Researcher: The target is a DUF1896 domain-containing protein from Bacteroidota, possibly just one domain of it, and the binder is a nanobody.

Target sequence: MQQILREKLWDYIVSHNPELILGLQDEFSVKSYLTEKVSAVSQLIEAMKAERKPPYIIEEACLQAMTAELRPSRFLYIREIFEEEFPVQFEALQESGTLTYEIINLIRECQPLFGELGFRENGEYGFLRYAVIAQIDEYLK

Starting nanobody: QVQLVESGGALVQPGGSLRLSCAASGFTSSIFLMRWYRQAPGKEREWVAGMYVITGRTSYEDSVKGRFTISRDDARNTVYLQMNSLKPEDTAVYYCNVFSVDSYWGQGTQVTVSS

In silico complex, binder last:
């Protein structure tokens, strides 16, 4: 179970929060992060096994628990806005293979906006969206 | 099963060029980083070049900048190291390394630069 959860958490982070892996700076820090998060759900695993839950249900519940602090994803939020509002540039960067890199840079540029306007699970804020659009527009100049 | 297979190592003269290949297979988790290391006789293994697969960013050890280029073939899950202006100090066994959920190593390919 623990190795499967490390792999699922890894795949989740790569697709939803790749900036986290880059920010940890080395393999030891990444492995420590994954191990710590999987260990933190050990009691949940044992409780659900005692309730005789199927393994796929346990894995899903553990992944939800381990990823709670990673939601909502700033990476995906910016990516969605970029695709909707700047589709020509989005497609060009996607074709050149540099899109993910540019979005990670935009997370840094948008850091004050997320802090000031808030970014919580439960949907988008209208002012935040417009502020992010303006930041992307400035970034592309 | 995860496998990394390097190829392309050879004997070349100083100033020559080589292209190394690393074919990756059997990965069930996302590949994040592909790297080249080298180990000369009697020395520790040292990092040479790397590519973050998901961003396309590349980086190089100072002594190879401008001479070596890392690249990737998306269709074949293969990473390349183009080595130009080769010097005798580039003589080493070159290793492919892949970082996914864990770190994986190839068996190495010998590069010898000698007149």
């Amino acid at each position: 179970m623990q190795q499967i959860l490390r792999e699922k958490l890894w795949d989740y982070i790569v697709s939803h929060n790749p900036e986290l892996i880059l920010g940890l700076q080395d393999e030891f820090s990444v492995k420590s992060y994954l191990t710590e998060k999987v260990s933190a759900v050990s009691q949940l695993i044992e409780a659900m096994k005692a309730e005789r839950k199927p393994p796929y249900i346990i894995e899903e519940a553990c992944l939800q628990a381990m990823t709670a602090e990673l939601r909502p994803s700033r990476f995906l939020y910016i990516r969605e806005i970029f695709e909707e509002e700047f589709p020509v540039q989005f497609e060009a960067l996607q074709e050149s293979g540099t899109l993910t890199y540019e979005i990670i840079n935009l997370i840094r540029e948008c850091q004050p906006l997320f802090g000031e306007l808030g970014f919580r699970e439960n949907g988008e804020y209208g002012f935040l969206r417009y502020a992010v659009i303006a930041q992307i527009d400035e970034y592309l100049k | 099963q995860v496998q990394l297979v390097e190829s392309g190592g050879a004997l070349v003269q100083p100033g020559g060029s080589l292209r190394l290949s690393c074919a990756a297979s059997g990965f069930t988790s996302s590949i994040f980083l592909m790297r080249w290391y080298r180990q000369a006789p009697g020395k520790e293994r040292e990092w040479v070049a790397g590519m973050y697969v998901i961003t396309g960013r590349t980086s190089y050890e100072d002594s190879v900048k401008g001479r070596f280029t890392i690249s990737r073939d998306d269709a074949r899950n293969t990473v390349y190291l183009q080595m130009n202006s080769l010097k005798p100090e580039d003589t080493a066994v070159y290793y492919c390394n892949v970082f996914s959920v864990d770190s994986y190593w190839g068996q190495g390919t010998q590069v010898t630069v000698s007149s």

Where does it sit?

Modeller: On a mostly helical surface, with hydrophobic target residues such as Trp10, Leu22 and Tyr101 and charged ones such as Asp11, Glu27 and Lys31. Numbering runs sequentially along each chain, with no antibody scheme. Every structure, gain, loss and neutral effect here is a computational estimate, not a measurement.

Researcher: What would you anticipate for binding from Ser29Asn, in the binder's CDR1?

Modeller: A predicted improvement. Ser29 only grazes the target's Glu7, Trp10 and Asp11. Asn rests against Glu7 and Asp11 and hydrogen-bonds to Asp11, so the longer polar side chain seems to suit this acidic patch. The binder's Arg57 also gains a hydrogen bond to target Tyr101. This variant becomes the parent sequence.

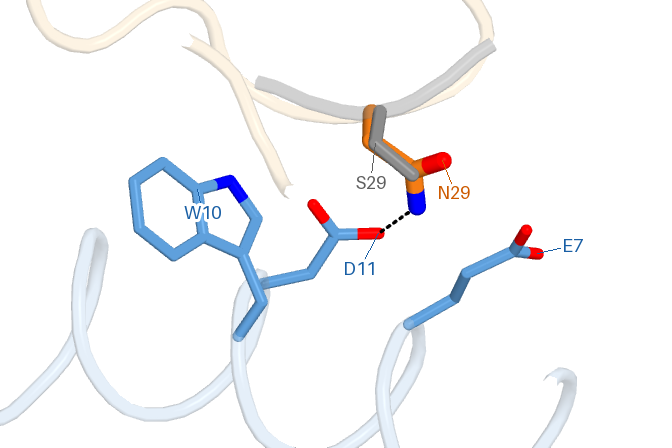
Ser29Asn, with the old side chain in gray, the new in orange, and target Glu7, Trp10 and Asp11 in blue. Here and below, any dashes link polar atoms that lie close in one sampled model; a bond that most other predictions lack is treated as absent in the text.

Researcher: How do you rate Asp102Leu, in CDR3?

Modeller: Very harmful, most likely. Asp102 lies lightly against the target's Gln3, Glu27 and Lys31, and forms a salt bridge with Lys31 in the starting design. With Leu, the nanobody cannot be placed reliably. These polar surroundings may disfavor a hydrocarbon side chain.

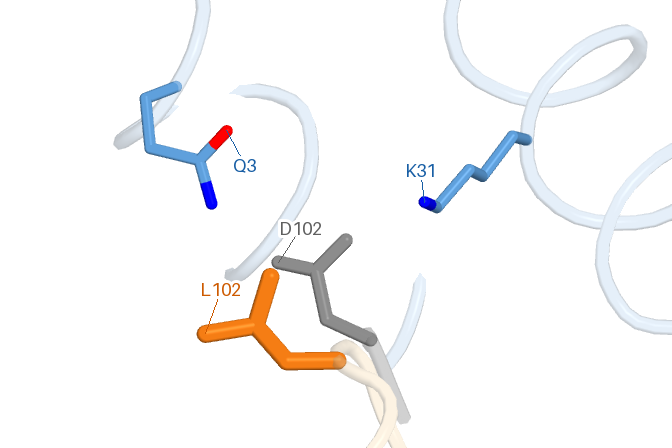
Asp102Leu with target Gln3 and Lys31.

Researcher: Is Ser100Arg, also in CDR3, an upgrade over the parent sequence?

Modeller: No, it's predicted to be a major downgrade. Ser100 just brushes target Trp10, and the variant has no dependable binding geometry. There may be too little room for Arg.

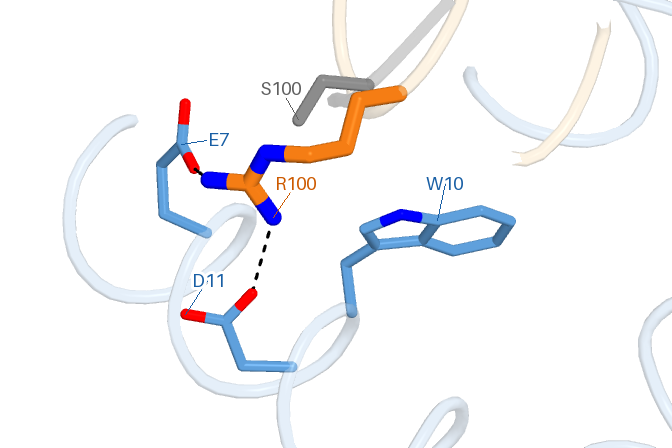
Ser100Arg with target Glu7, Trp10 and Asp11.

Researcher: Does Arg57Leu, in CDR2, improve binding?

Modeller: No, it's roughly neutral in the prediction. Arg57 lies against target Tyr101 and hydrogen-bonds to it. Leu keeps only the packing, which suggests that the charge and hydrogen bond add little. The parent sequence keeps Arg.

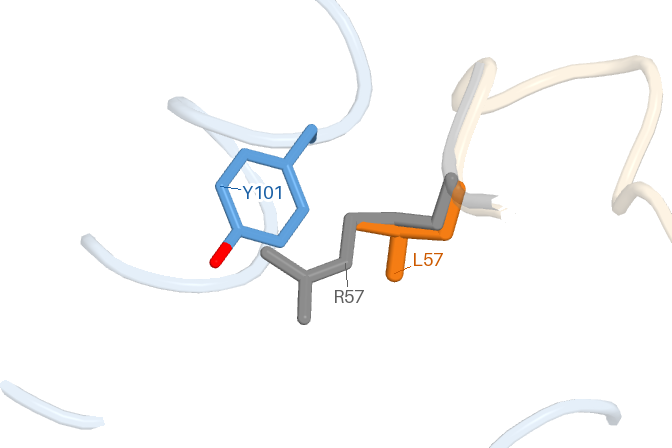
Arg57Leu with target Tyr101.

Researcher: What would you expect from Ser100Tyr?

Modeller: A steep predicted decline. Serine's faint contact with target Trp10 gives way to a complex too uncertain to interpret. Since charged Arg and aromatic Tyr both fare badly, bulk is the likelier problem.

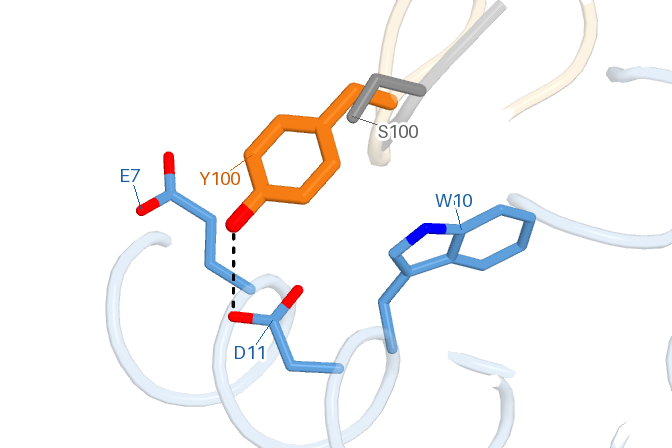
Ser100Tyr with target Glu7, Trp10 and Asp11.

Researcher: Your rating for Ser30Ala, in CDR1?

Modeller: Beneficial, most likely. Ser30 touches target Val14, hydrogen-bonds through its backbone to Trp10 and Asp11, and through its hydroxyl to Asp11. Ala loses only the hydroxyl's bond. The contacts don't explain the gain, though the hydroxyl may not repay the cost of shedding water beside Val14. Ala30 joins Asn29 in the parent sequence.

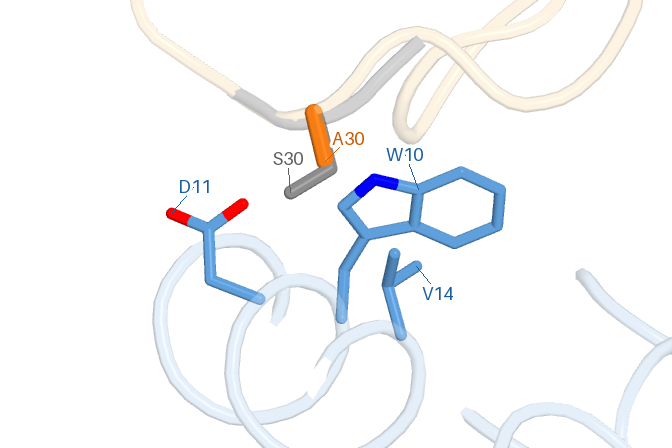
Ser30Ala with target Trp10, Asp11 and Val14.

Researcher: Would Asp102Phe be an upgrade?

Modeller: No, a large computed downgrade. Asp sits near the target's Gln3, Glu27 and Lys31, whereas Phe leaves no credible docked arrangement. As with Leu, removing the carboxylate and adding hydrophobic bulk appears to suit this polar spot poorly.

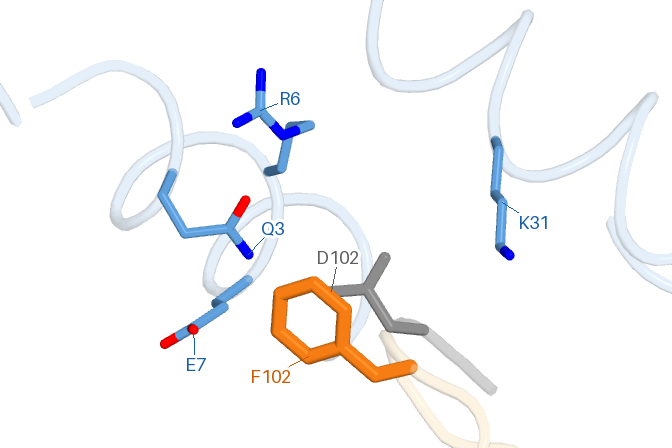
Asp102Phe with target Gln3, Arg6, Glu7 and Lys31.

Researcher: Does Thr55Leu, in CDR2, help binding?

Modeller: Yes, it's predicted to. Thr55 contacts only target Tyr101, while Leu also reaches Leu22 and Thr100. That wider nonpolar contact plausibly outweighs the binder's Ile54 losing touch with target Pro18. Leu55 is carried into the parent sequence.

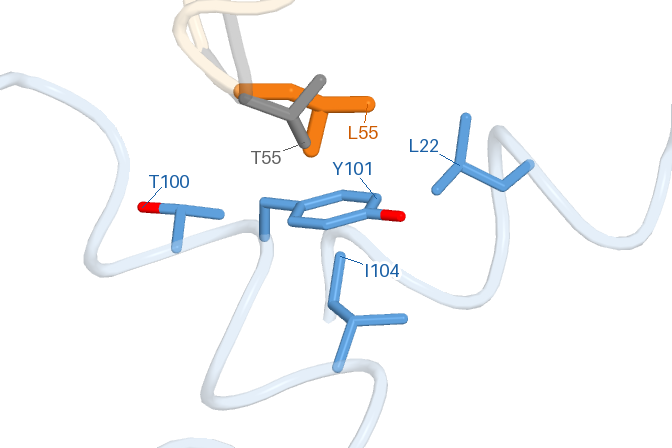
Thr55Leu with target Leu22, Thr100, Tyr101 and Ile104.

Researcher: What do you anticipate for Asn29Ile?

Modeller: A sharp decline in predicted binding. Asn29 nestles against target Glu7 and Asp11, hydrogen-bonding to the latter, and with Ile the binder's position becomes uncertain. Ile cannot offer that side-chain bond and would probably put a greasy group beside the carboxylates.

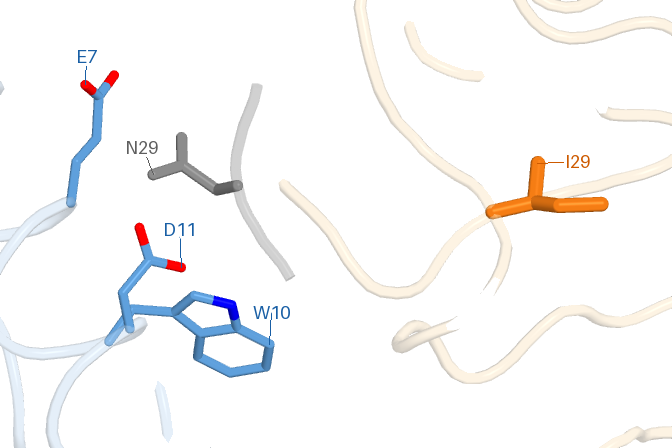
Asn29Ile laid onto the earlier design's pose, with target Glu7, Trp10 and Asp11.

Researcher: How would you rate Gly56Ser, in CDR2?

Modeller: Neutral, most likely. Gly56 makes a backbone-to-backbone hydrogen bond with Gly97, in a target loop. Ser bonds to that backbone through its side chain and leans on the residue, apparently an even trade. Gly stays.

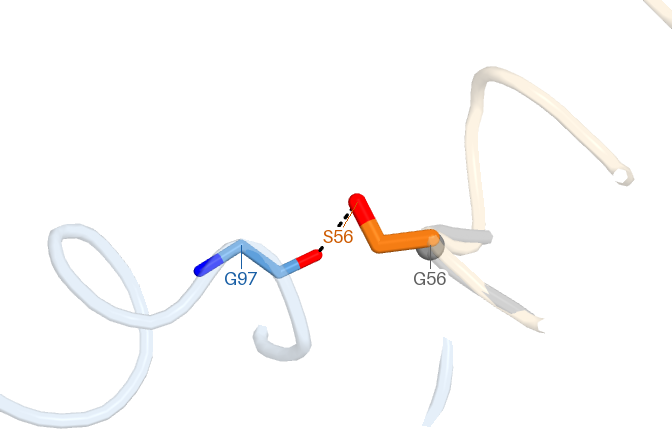
Gly56Ser with target Gly97.

Researcher: Is Tyr52Phe, in CDR2, an upgrade?

Modeller: No, it's modelled as a sideways move. Either ring sits against target Leu22, so the hydroxyl looks dispensable. Elsewhere, the binder's Asp102 switches its salt bridge from target Lys31 to Arg6. The parent sequence retains Tyr.

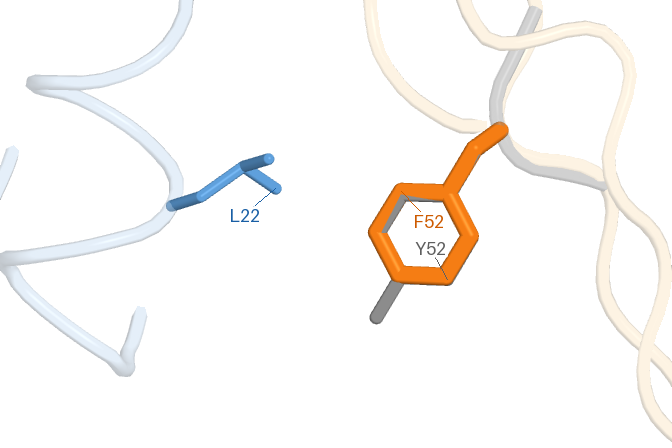
Tyr52Phe with target Leu22.

Researcher: Does Phe99Arg, in CDR3, improve binding?

Modeller: No, it makes predicted binding much worse. Phe99 fits against the target's Trp10, Glu27 and Val30. Arg keeps Val30 and forms a salt bridge with Glu27, but loses Trp10. The binder's Asp102 and Ser103 also lose their links to Lys31 and Glu27, respectively. The new charge pair seems a poor substitute for a ring that may steady the whole loop.

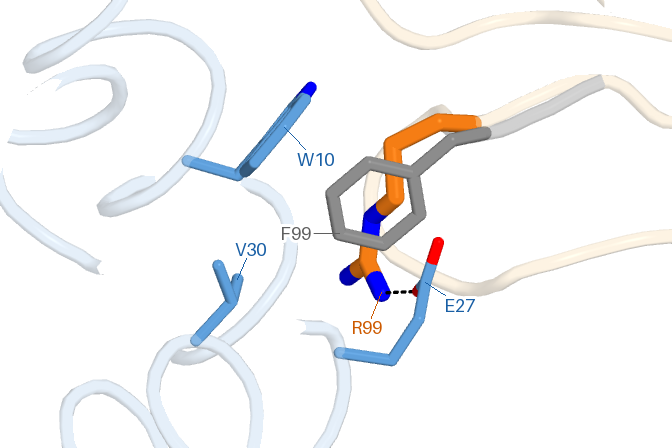
Phe99Arg with target Trp10, Glu27 and Val30.

Researcher: What outcome would you expect from Leu55Phe?

Modeller: A predicted decline. Phe keeps leucine's contacts with target Leu22, Thr100 and Tyr101 and adds Ile104. However, the binder's Phe32 and Tyr52 both lose Leu22, and its Asp102 trades Lys31 for Arg6. The larger ring may gain its extra reach by displacing its neighbors.

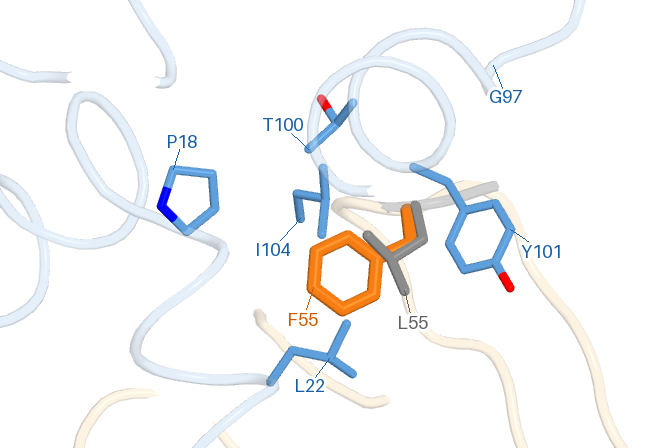
Leu55Phe with target Leu22, Thr100, Tyr101 and Ile104.

Researcher: And your rating for Asn29Phe?

Modeller: Severely harmful, most likely. Phe cannot reproduce asparagine's hydrogen bond to target Asp11, and no trustworthy complex emerges. Together with Ile, this suggests that the patch around Glu7 and Asp11 favors a polar partner.

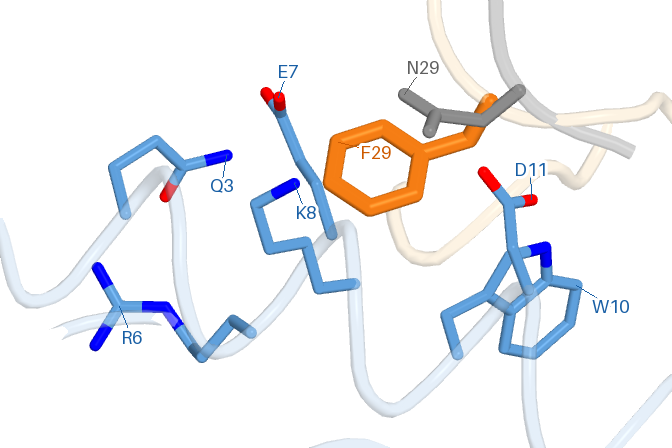
Asn29Phe laid onto the earlier design's pose, with target Glu7, Trp10 and Asp11.

Researcher: Is Ala30His an upgrade over the parent sequence?

Modeller: No, the prediction is a sideways move. His preserves alanine's backbone bonds to target Trp10 and Asp11 and its contact with Val14. It also presses against Asp11, with no evident benefit. There appears to be room for a modest ring, but Ala stays.

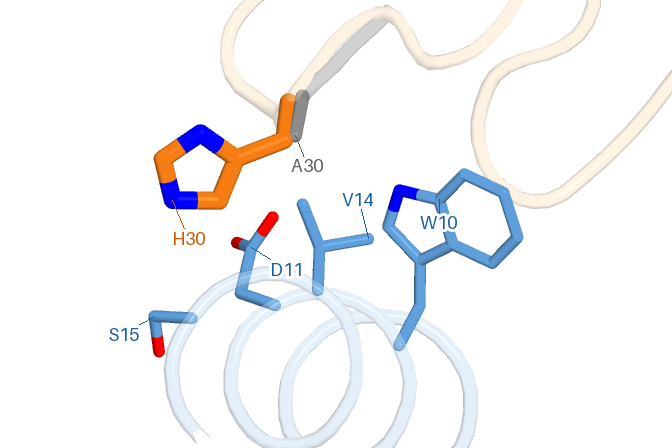
Ala30His with target Trp10, Asp11 and Val14.

Researcher: Does Ala30Trp improve binding?

Modeller: No, computed binding is far worse. Trp retains the contact with target Val14 and the backbone bond to Trp10, but loses the one to Asp11. Ser, Ala and His all keep that bond, so the larger indole may push the binder's backbone out of position.

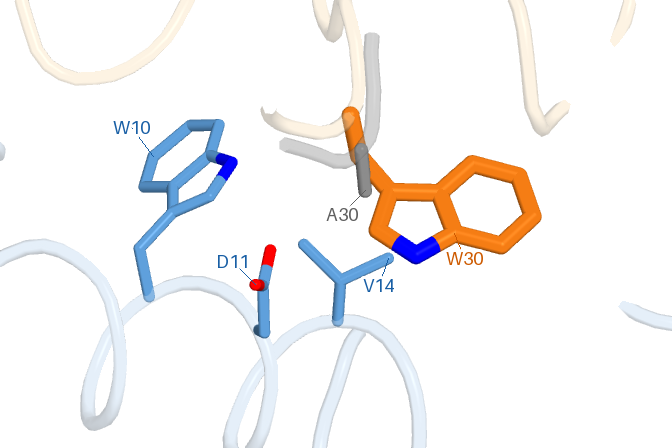
Ala30Trp with target Trp10, Asp11 and Val14.

Researcher: Which design is best overall?

Modeller: The one carrying Ser29Asn, Ser30Ala and Thr55Leu. Its predicted binding is far better than the starting nanobody's, though confidence in the interface is only moderate.

Final sequence: QVQLVESGGALVQPGGSLRLSCAASGFTNAIFLMRWYRQAPGKEREWVAGMYVILGRTSYEDSVKGRFTISRDDARNTVYLQMNSLKPEDTAVYYCNVFSVDSYWGQGTQVTVSS

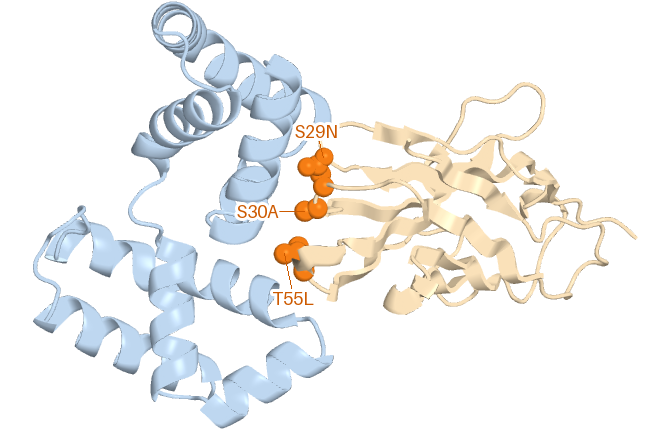
The final complex, with the target pale blue, the binder pale orange, and side chains that differ from the start as orange spheres.

Researcher: So what does this target want from a binder?

Modeller: In CDR1, the predictions favor Asn at 29, hydrogen-bonding to target Asp11, and a residue at 30 that keeps the backbone bonded to Trp10 and Asp11, with Ala and His about equal.

In CDR2, they favor a medium-sized aliphatic residue at 55, with Leu spanning target Leu22, Thr100 and Tyr101 while the binder's Phe32 and Tyr52 stay on Leu22. Phe at 52, Ser at 56 and Leu at 57 each make little difference.

In CDR3, they favor aromatic Phe99 against target Trp10 and Val30, small Ser100, and acidic Asp102 near Lys31 or Arg6. The binder's Phe32, Arg35, Ile54, Val101 and Ser103 also contact the target, but no variant tests them.

The predictions argue against large hydrophobic residues at 29 and 102, bulk at 100, Trp at 30, Phe at 55, and exchanging the ring at 99 for a salt bridge.